A single tryptophan, the only one in the target, sits in a loop at one edge of the binding site, among phenylalanines and helical side chains. The target is excinuclease ABC subunit C from unclassified Candidatus Dependentiae, possibly just one domain of it, and the binder is an antibody Fv.

Target sequence: MLEFYVYILECKDGSYYTGQTDNIEARISMHKQGLITTCYTYTRLPVKVVHVSTFASRAEAIGAEQQIKGWSRKKKEAFIKENFDLLQKLSNAKNNAKNKLKL

Starting binder: VH: QVHLVQSGSELKKPGASVKVSCKASGYSFFHHPMKWVRQAPGQGLEWMGWINAFRGTPAYAQGFTGRFVFSLDTSVDTAFLEISSLKTEDTGIYYCATLLISIREFDPTRFEYKEVWGRGTLVTVSS VL: QSVLTQPPSASGTPGQSVNISCSGSSSIIGGNYVYWYQQLPGTAPKLLIYRDSKRPSGVPDRFSGSKSDTSASLAISGLRSEDEADYYCATTDEKKNRVLFGGGTKLTVL

This is the structural model for those sequences.
Amino acid sequence: MLEFYVYILECKDGSYYTGQTDNIEARISMHKQGLITTCYTYTRLPVKVVHVSTFASRAEAIGAEQQIKGWSRKKKEAFIKENFDLLQKLSNAKNNAKNKLKL
Amino acid sequence: QVHLVQSGSELKKPGASVKVSCKASGYSFFHHPMKWVRQAPGQGLEWMGWINAFRGTPAYAQGFTGRFVFSLDTSVDTAFLEISSLKTEDTGIYYCATLLISIREFDPTRFEYKEVWGRGTLVTVSS
Amino acid sequence: QSVLTQPPSASGTPGQSVNISCSGSSSIIGGNYVYWYQQLPGTAPKLLIYRDSKRPSGVPDRFSGSKSDTSASLAISGLRSEDEADYYCATTDEKKNRVLFGGGTKLTVL
């Protein structure tokens, strides 16, 4: 099947890293082994996988990764916990604040 | 226990419509696209496309861009395939399937790549 | 006509090994992951091999996959009567957002 992934890692310092890949087990292994020496996670090992989503196209996975990377910590936590009602509320509040700044 | 439970067989006349359901349980329905595959009687497998809730827009393979509609109801974790203006060549078994990855255990040796398929829904279109 | 070509049938006796081939262009086979499915009579397809050569949990190691630039092969060693089924290769065609299935091979165990 078509297989593309977006994942979220929780780093040692409690920060989140969002990534995209077409080979999730190899990518997670590389993070955990410290093989990606220029990556945000390299200086924040160990890491814990807290989320994986699957997608049927690379464009969808890239779009989802970019969307999640732009989220506040509260939105990421709501998403990880699958609290979609809270995620919707947090998204609406951000949109309302953004619209007010246009004035 | 992951399950995809599909609705029962359908017998239809040409020109009618049909709606096949695929109820998911045991996994996060929102984060895993539902995929559809057709198999005509005595024939091979044919990719139809997919739909996911997070990104919203269904995608259809060539030849399925007209009379075929994928939809979701995330309140009951159910995917639907609707076929309008049925033709006799639409006769076949329609499968739903999804891909699951199990890596929340944080151990690469516990990685699991799992495809889950429904049993299929036989749709028969005859006069 | 299928983009992926499989022999329509194969046969063997219990305990033998068989290979089922899947042929295509280098852009379709060499450039993409190859998957293999088993379909027992009256059942849904079951994944045997993903990403060319990897087995999902629960698939016996007597099933193995390999590929070259224009061909993939499913090998079944220690053939058993329960292996009598249809076998499909598949590739992912990312640029066209589709999965291509081979025409299938009916394996008979004599």

All complexes here are computer models, and every binding outcome is a prediction drawn from them rather than a measurement. Binder residues are marked HC (heavy chain) or LC (light chain) and numbered sequentially along each chain; unmarked residues are the target's. Each design is compared with the parent, the best design so far, and mutations carry forward only when a design becomes the parent.

What follows from mutating HC isoleucine 101 to methionine, HC phenylalanine 111 to histidine and LC tyrosine 50 to asparagine? Predicted affinity is lower. In the parent's CDR-H3, HC Ile101 rests on Tyr5 and HC Phe111 on Ile24 and Glu25, while framework residue LC Tyr50 grazes Glu25. The mutant cannot be placed reliably, so lost packing is only a plausible cause.

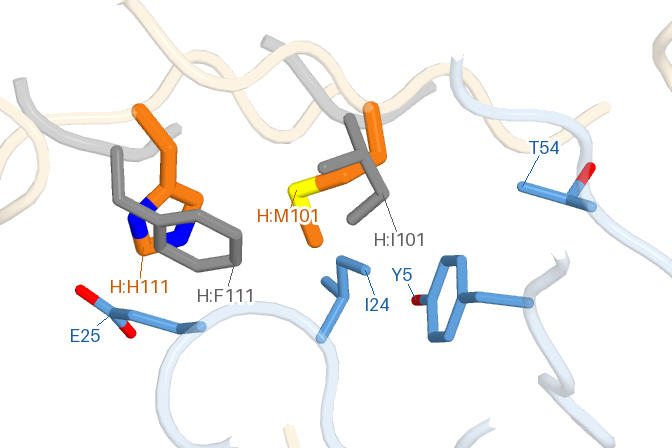
HC isoleucine 101 to methionine and phenylalanine 111 to histidine near Tyr5, Ile24 and Glu25, with old side chains gray, new ones orange and target residues blue. These views use one predicted model apiece and draw its polar contacts as dashes; the text follows the consensus of the predictions, so the two can differ.

How about HC tyrosine 113 to asparagine with LC arginine 51 to methionine? The pair is predicted to be harmful. HC Tyr113 hydrogen-bonds to Glu3, and LC Arg51 in CDR-L2 forms salt bridges with Glu3 and Glu25. Methionine offers these acids no charge, which may matter, though the new binding mode is uncertain.

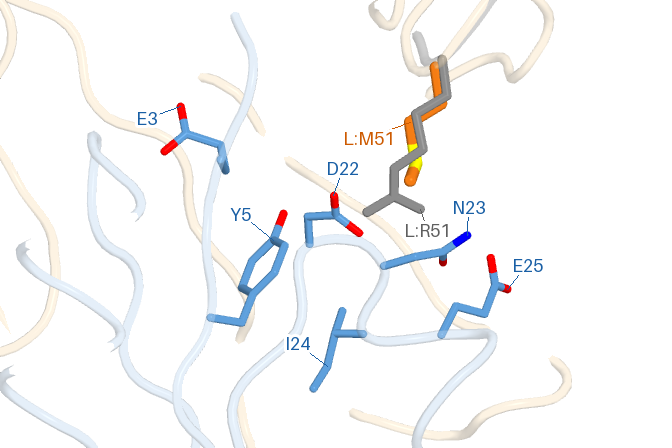
LC arginine 51 to methionine, with Glu3, Tyr5, Asn23 and Glu25.

What if HC phenylalanine 54 goes to asparagine, HC glutamate 115 to glutamine and LC asparagine 97 to tyrosine? Predicted affinity is much lower. HC Phe54 in CDR-H2 occupies a largely hydrophobic pocket of Phe55, Ala64, Gln67, Ile68, Trp71 and Phe79. HC Glu115 lies against Met1, and LC Asn97 brushes Leu2 and Ser57. Small, polar asparagine seems ill suited to the pocket, but no dependable model emerges and the effects cannot be separated.

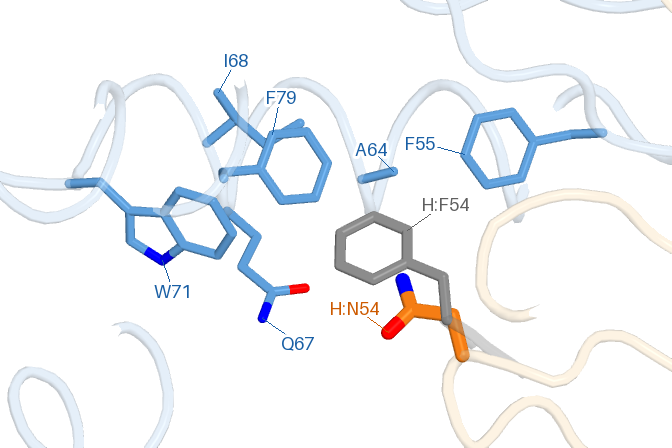
HC phenylalanine 54 to asparagine, laid onto the parent's pose, near Phe55, Trp71 and Phe79.

What comes of HC phenylalanine 111 to lysine plus HC tyrosine 113 to histidine? Together they are predicted to be harmless. HC Lys111 loses steady contact with the target, and HC His113 only skims Glu3, Tyr5 and Glu25. HC Phe106 meanwhile reaches Ile28, suggesting that CDR-H3 can compensate by shifting.

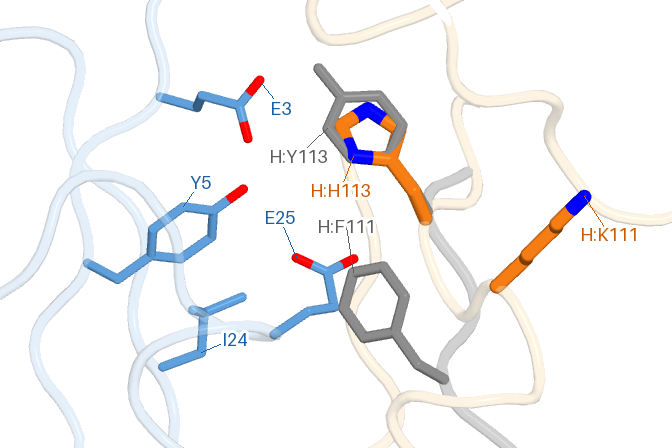
HC tyrosine 113 to histidine and phenylalanine 111 to lysine, with Glu3, Tyr5, Ile24 and Glu25.

How does HC phenylalanine 54 to threonine fare alone? It is predicted to be harmful. The mutant's placement is uncertain, but this single mutation ties the loss to this position. Threonine is probably too short to replace a ring spanning the pocket around Trp71.

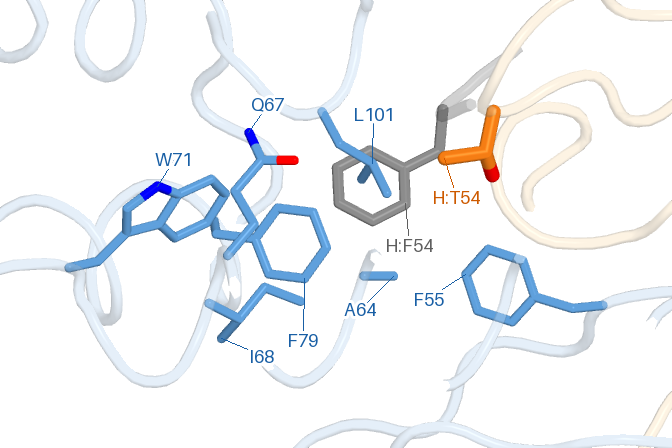
HC phenylalanine 54 to threonine, with Phe55, Ile68, Trp71 and Phe79.

What does HC histidine 31 to tyrosine do? Predicted affinity is much higher, and this design becomes the parent. Like histidine, the new CDR-H1 ring packs against His51, Ser53, Phe79, Glu82 and Phe84, and the backbone hydrogen bond with Thr54 remains. It trades a hydrogen bond to Ser53 for one to the backbone of Phe79, and HC Phe30 now reaches Phe79 too. The larger ring probably fills this aromatic hollow better.

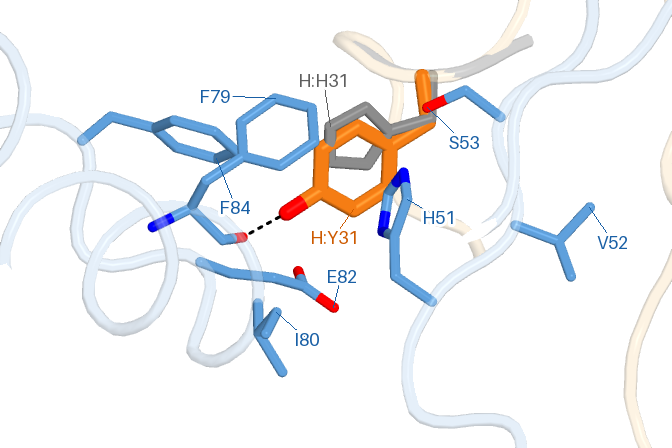
HC histidine 31 to tyrosine, with His51, Ser53, Phe79, Glu82 and Phe84.

And LC asparagine 97 to aspartate? Predicted affinity falls sharply. This CDR-L3 residue makes only glancing contact with Leu2 and Ser57, and the mutant yields no trustworthy model. The contacts do not explain so large a loss.

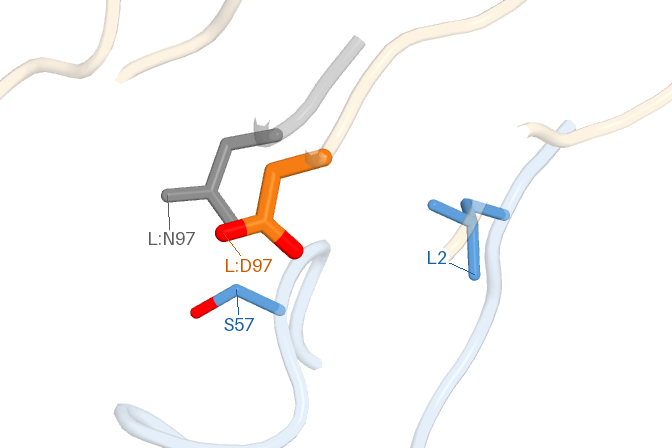
LC asparagine 97 to aspartate, with Leu2 and Ser57.

What happens with HC lysine 35 to leucine, HC phenylalanine 54 to glutamate and LC asparagine 97 to serine? The combination is predicted to be harmful. HC Leu35 gives up lysine's packing on Met1 and its hydrogen bond to the Leu2 backbone, and LC Ser97 makes no lasting contact. HC Glu54 hydrogen-bonds to Ser53 and still meets Phe55 and Phe79, but leaves the rest of the pocket. A charge there is a likely contributor.

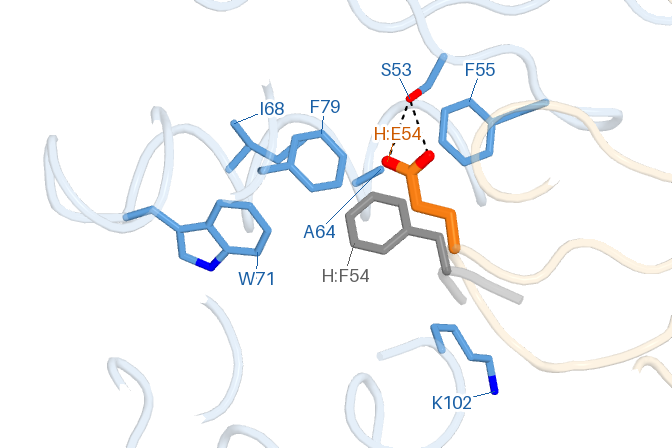
HC phenylalanine 54 to glutamate, with Ser53, Phe55, Trp71 and Phe79.

Where does HC tyrosine 31 to lysine lead? Predicted affinity is much lower. Lysine gains a salt bridge with Glu82 and keeps both His51 and the backbone bond with Thr54, but no longer packs on Ser53, Phe79 or Phe84. An exposed ion pair apparently cannot replace a ring here.

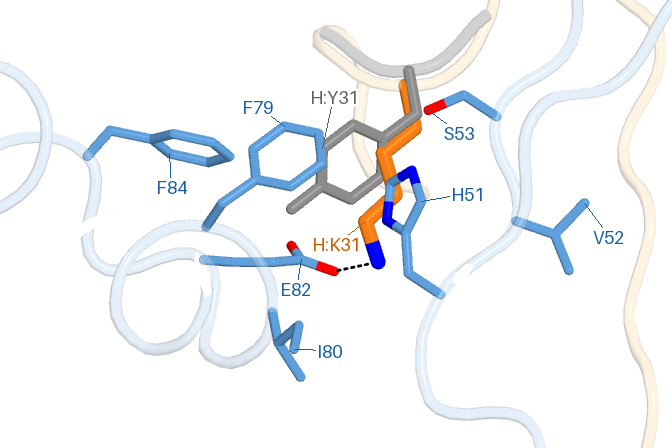
HC tyrosine 31 to lysine, with His51, Phe79, Glu82 and Phe84.

What about HC phenylalanine 30 to isoleucine, HC proline 33 to leucine and LC tyrosine 35 to phenylalanine? The set is predicted to be very harmful. HC Ile30 leaves Phe79 and Phe84 for Leu103. HC Leu33 exchanges Thr54 for Ala56, while neighboring HC His32 loses its hydrogen bond to Thr54. Without a hydroxyl, LC Phe35 cannot bond to Glu3 or the Met1 backbone. A disturbed CDR-H1 may be responsible, though no mutation is isolated.

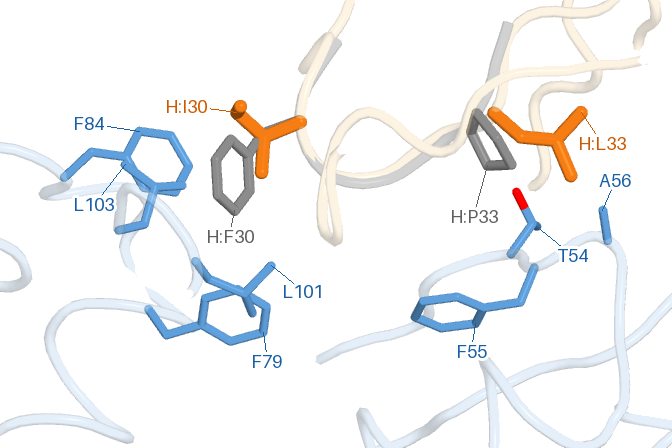
HC proline 33 to leucine and phenylalanine 30 to isoleucine, with Thr54, Phe55, Phe79 and Phe84.

How do HC serine 28 to threonine, HC asparagine 52 to glutamine and HC proline 108 to asparagine work out? They are predicted to be helpful, and all enter the new parent. HC Thr28 keeps the hydrogen bond to Glu82 and adds packing against Glu82 and Phe84. The longer HC Gln52 reaches the Thr54 backbone. Where proline offered only a backbone bond to Lys32, HC Asn108 hydrogen-bonds to Lys32 and the Val49 backbone. Any of these could contribute.

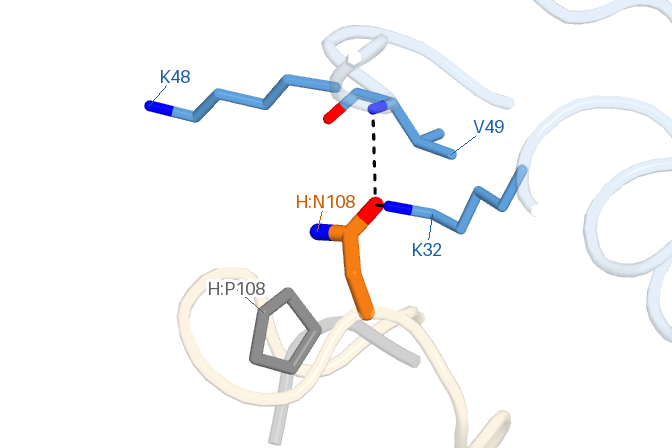
HC proline 108 to asparagine, with Lys32, Lys48 and Val49.

What results from HC phenylalanine 54 to tyrosine with LC tyrosine 35 to phenylalanine? Predicted affinity is about unchanged. HC Tyr54 keeps the whole pocket and adds a hydrogen bond to Gln67, whereas LC Phe35 loses its bonds to Met1 and Glu3. Both mutations may be mild, or a gain may cancel a loss.

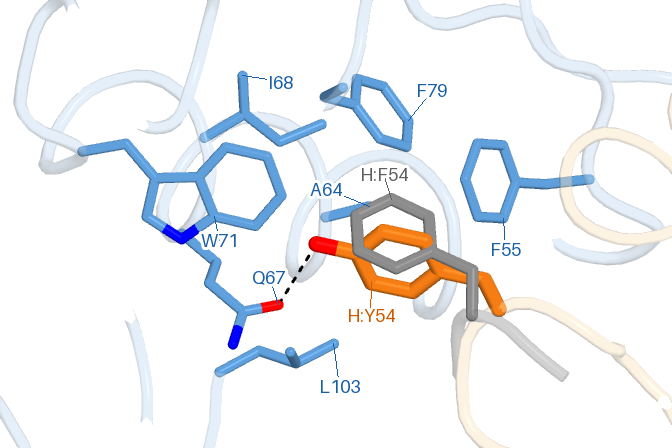
HC phenylalanine 54 to tyrosine, with Phe55, Gln67, Trp71 and Phe79.

And HC phenylalanine 30 to leucine with HC leucine 100 to valine? Predicted affinity is higher, making this the parent. HC Leu30 lets go of Leu103 but, unlike the earlier isoleucine, stays on Phe79 and Phe84. HC position 100 has no steady target contact before or after. Elsewhere, HC Pro33 and HC Gln52 engage Ala56 while HC Arg55 loses packing, so the gain may come indirectly, as the loops settle.

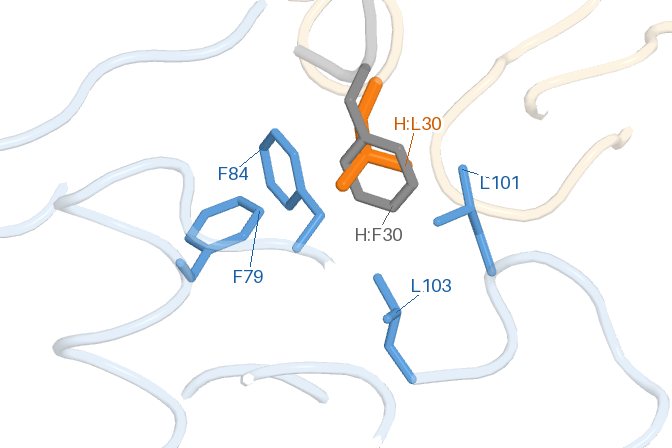
HC phenylalanine 30 to leucine, with Phe79, Phe84 and Leu103.

What is the effect of HC proline 33 to alanine? It is predicted to be harmful. Proline lies across Thr54, Phe55 and Ala56, while alanine touches only Phe55, and HC Gln52 loses its bond to the Ala56 backbone. Proline's compact, rigid ring probably both fits this surface and holds CDR-H1 in shape.

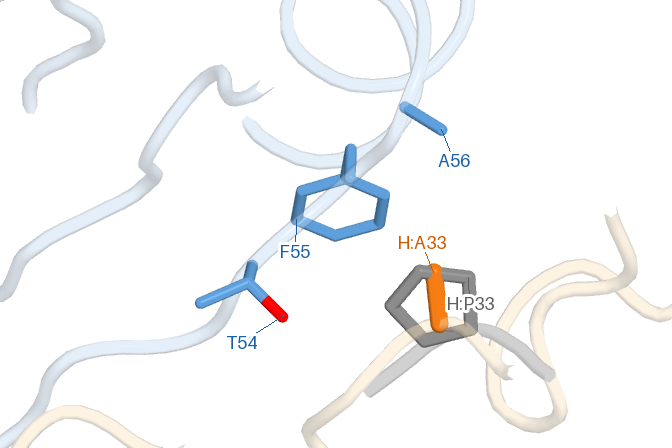
HC proline 33 to alanine, with Thr54, Phe55 and Ala56.

What if HC proline 33 goes to arginine and HC isoleucine 103 to phenylalanine? Predicted affinity is far lower. HC Arg33 reaches the Leu2 backbone but abandons Thr54 and Ala56, and HC His32 again loses its bond to Thr54. HC Phe103 extends its contact from Val49 to Val50, His51 and Val52. Losing proline is the likelier cause, given the alanine result, but the phenylalanine is untested alone.

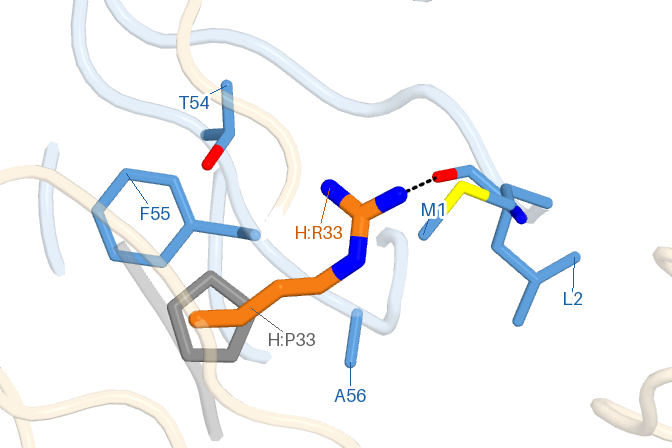
HC proline 33 to arginine, with Leu2, Thr54, Phe55 and Ala56.

How does HC phenylalanine 54 to isoleucine with HC threonine 109 to aspartate compare? This pairing is predicted to be harmful. HC Asp109 turns a faint contact with Lys32 into a salt bridge, but HC Ile54 retains only Phe55 and Phe79. The pocket seems to need a ring's size and flatness as well as hydrophobicity.

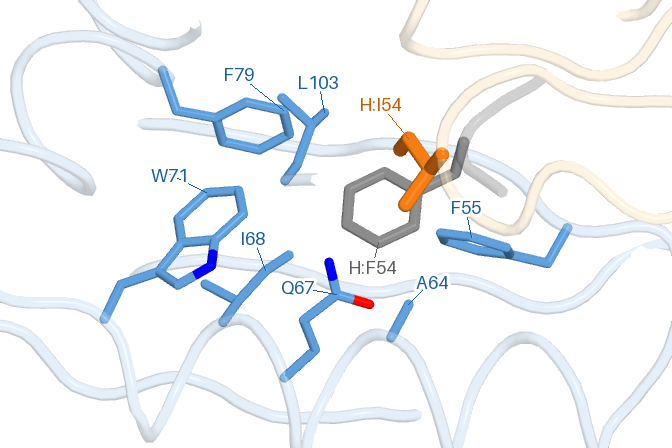
HC phenylalanine 54 to isoleucine, with Phe55, Ile68, Trp71 and Phe79.

What does HC histidine 32 to asparagine bring? Predicted affinity is lower. Both side chains hydrogen-bond to Thr54, so the direct contacts leave the loss unexplained. Farther off, HC Tyr113 shifts from Glu25 to Glu3, and HC Thr57 stops packing on Glu60.

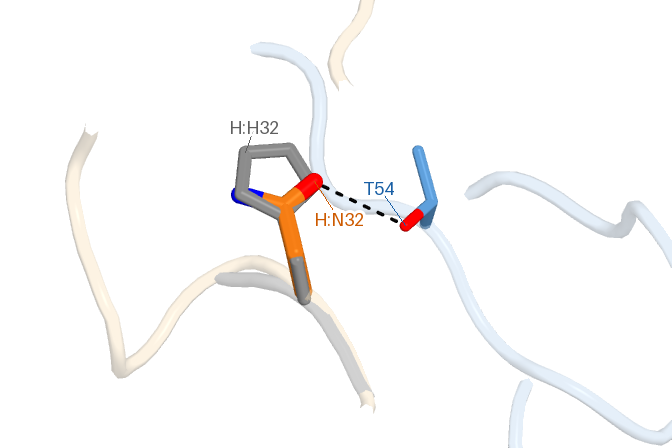
HC histidine 32 to asparagine, with Thr54.

And HC leucine 99 to isoleucine? It is predicted to be harmless. Leucine's packing on Glu3 gives way to light contact with Met1 and Thr54, and HC Tyr113 releases Glu25. These CDR-H3 contacts appear to leave some latitude.

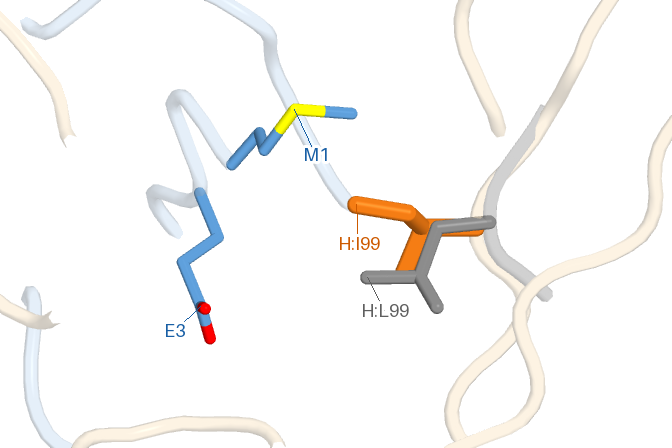
HC leucine 99 to isoleucine, with Met1 and Glu3.

The best design overall carries HC Thr28, Leu30, Tyr31, Gln52, Val100 and Asn108, with the light chain unchanged. Its interface is modeled with confidence, and its predicted affinity is much higher than the starting binder's.

Final binder: VH: QVHLVQSGSELKKPGASVKVSCKASGYTFLYHPMKWVRQAPGQGLEWMGWIQAFRGTPAYAQGFTGRFVFSLDTSVDTAFLEISSLKTEDTGIYYCATLVISIREFDNTRFEYKEVWGRGTLVTVSS VL: QSVLTQPPSASGTPGQSVNISCSGSSSIIGGNYVYWYQQLPGTAPKLLIYRDSKRPSGVPDRFSGSKSDTSASLAISGLRSEDEADYYCATTDEKKNRVLFGGGTKLTVL

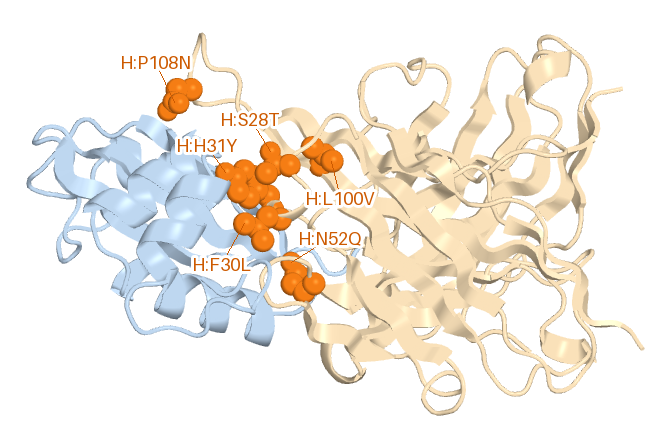
The final complex, with the target pale blue, the binder pale orange and side chains that differ from the start as orange spheres.

The predictions favor aromatic rings at the heart of this interface: tyrosine at HC 31 against His51, Phe79 and Phe84, and phenylalanine, or perhaps tyrosine, at HC 54 beside Trp71. Between these pockets, they favor HC His32 and HC Pro33 along Thr54 to Ala56. HC Thr28 and HC Leu30 near Phe84, and the backbone-bonding HC Gln52 and HC Asn108, belong to favored combinations, though none is tested singly. LC Arg51 plausibly suits the acidic patch of Glu3 and Glu25, while HC 99, 111 and 113 tolerate some substitutions. The models argue against nonaromatic side chains at HC 31 or 54, replacing HC Pro33, asparagine at HC 32 and aspartate at LC 97. Above all, they disfavor giving up a well-packed ring, even when a salt bridge is gained.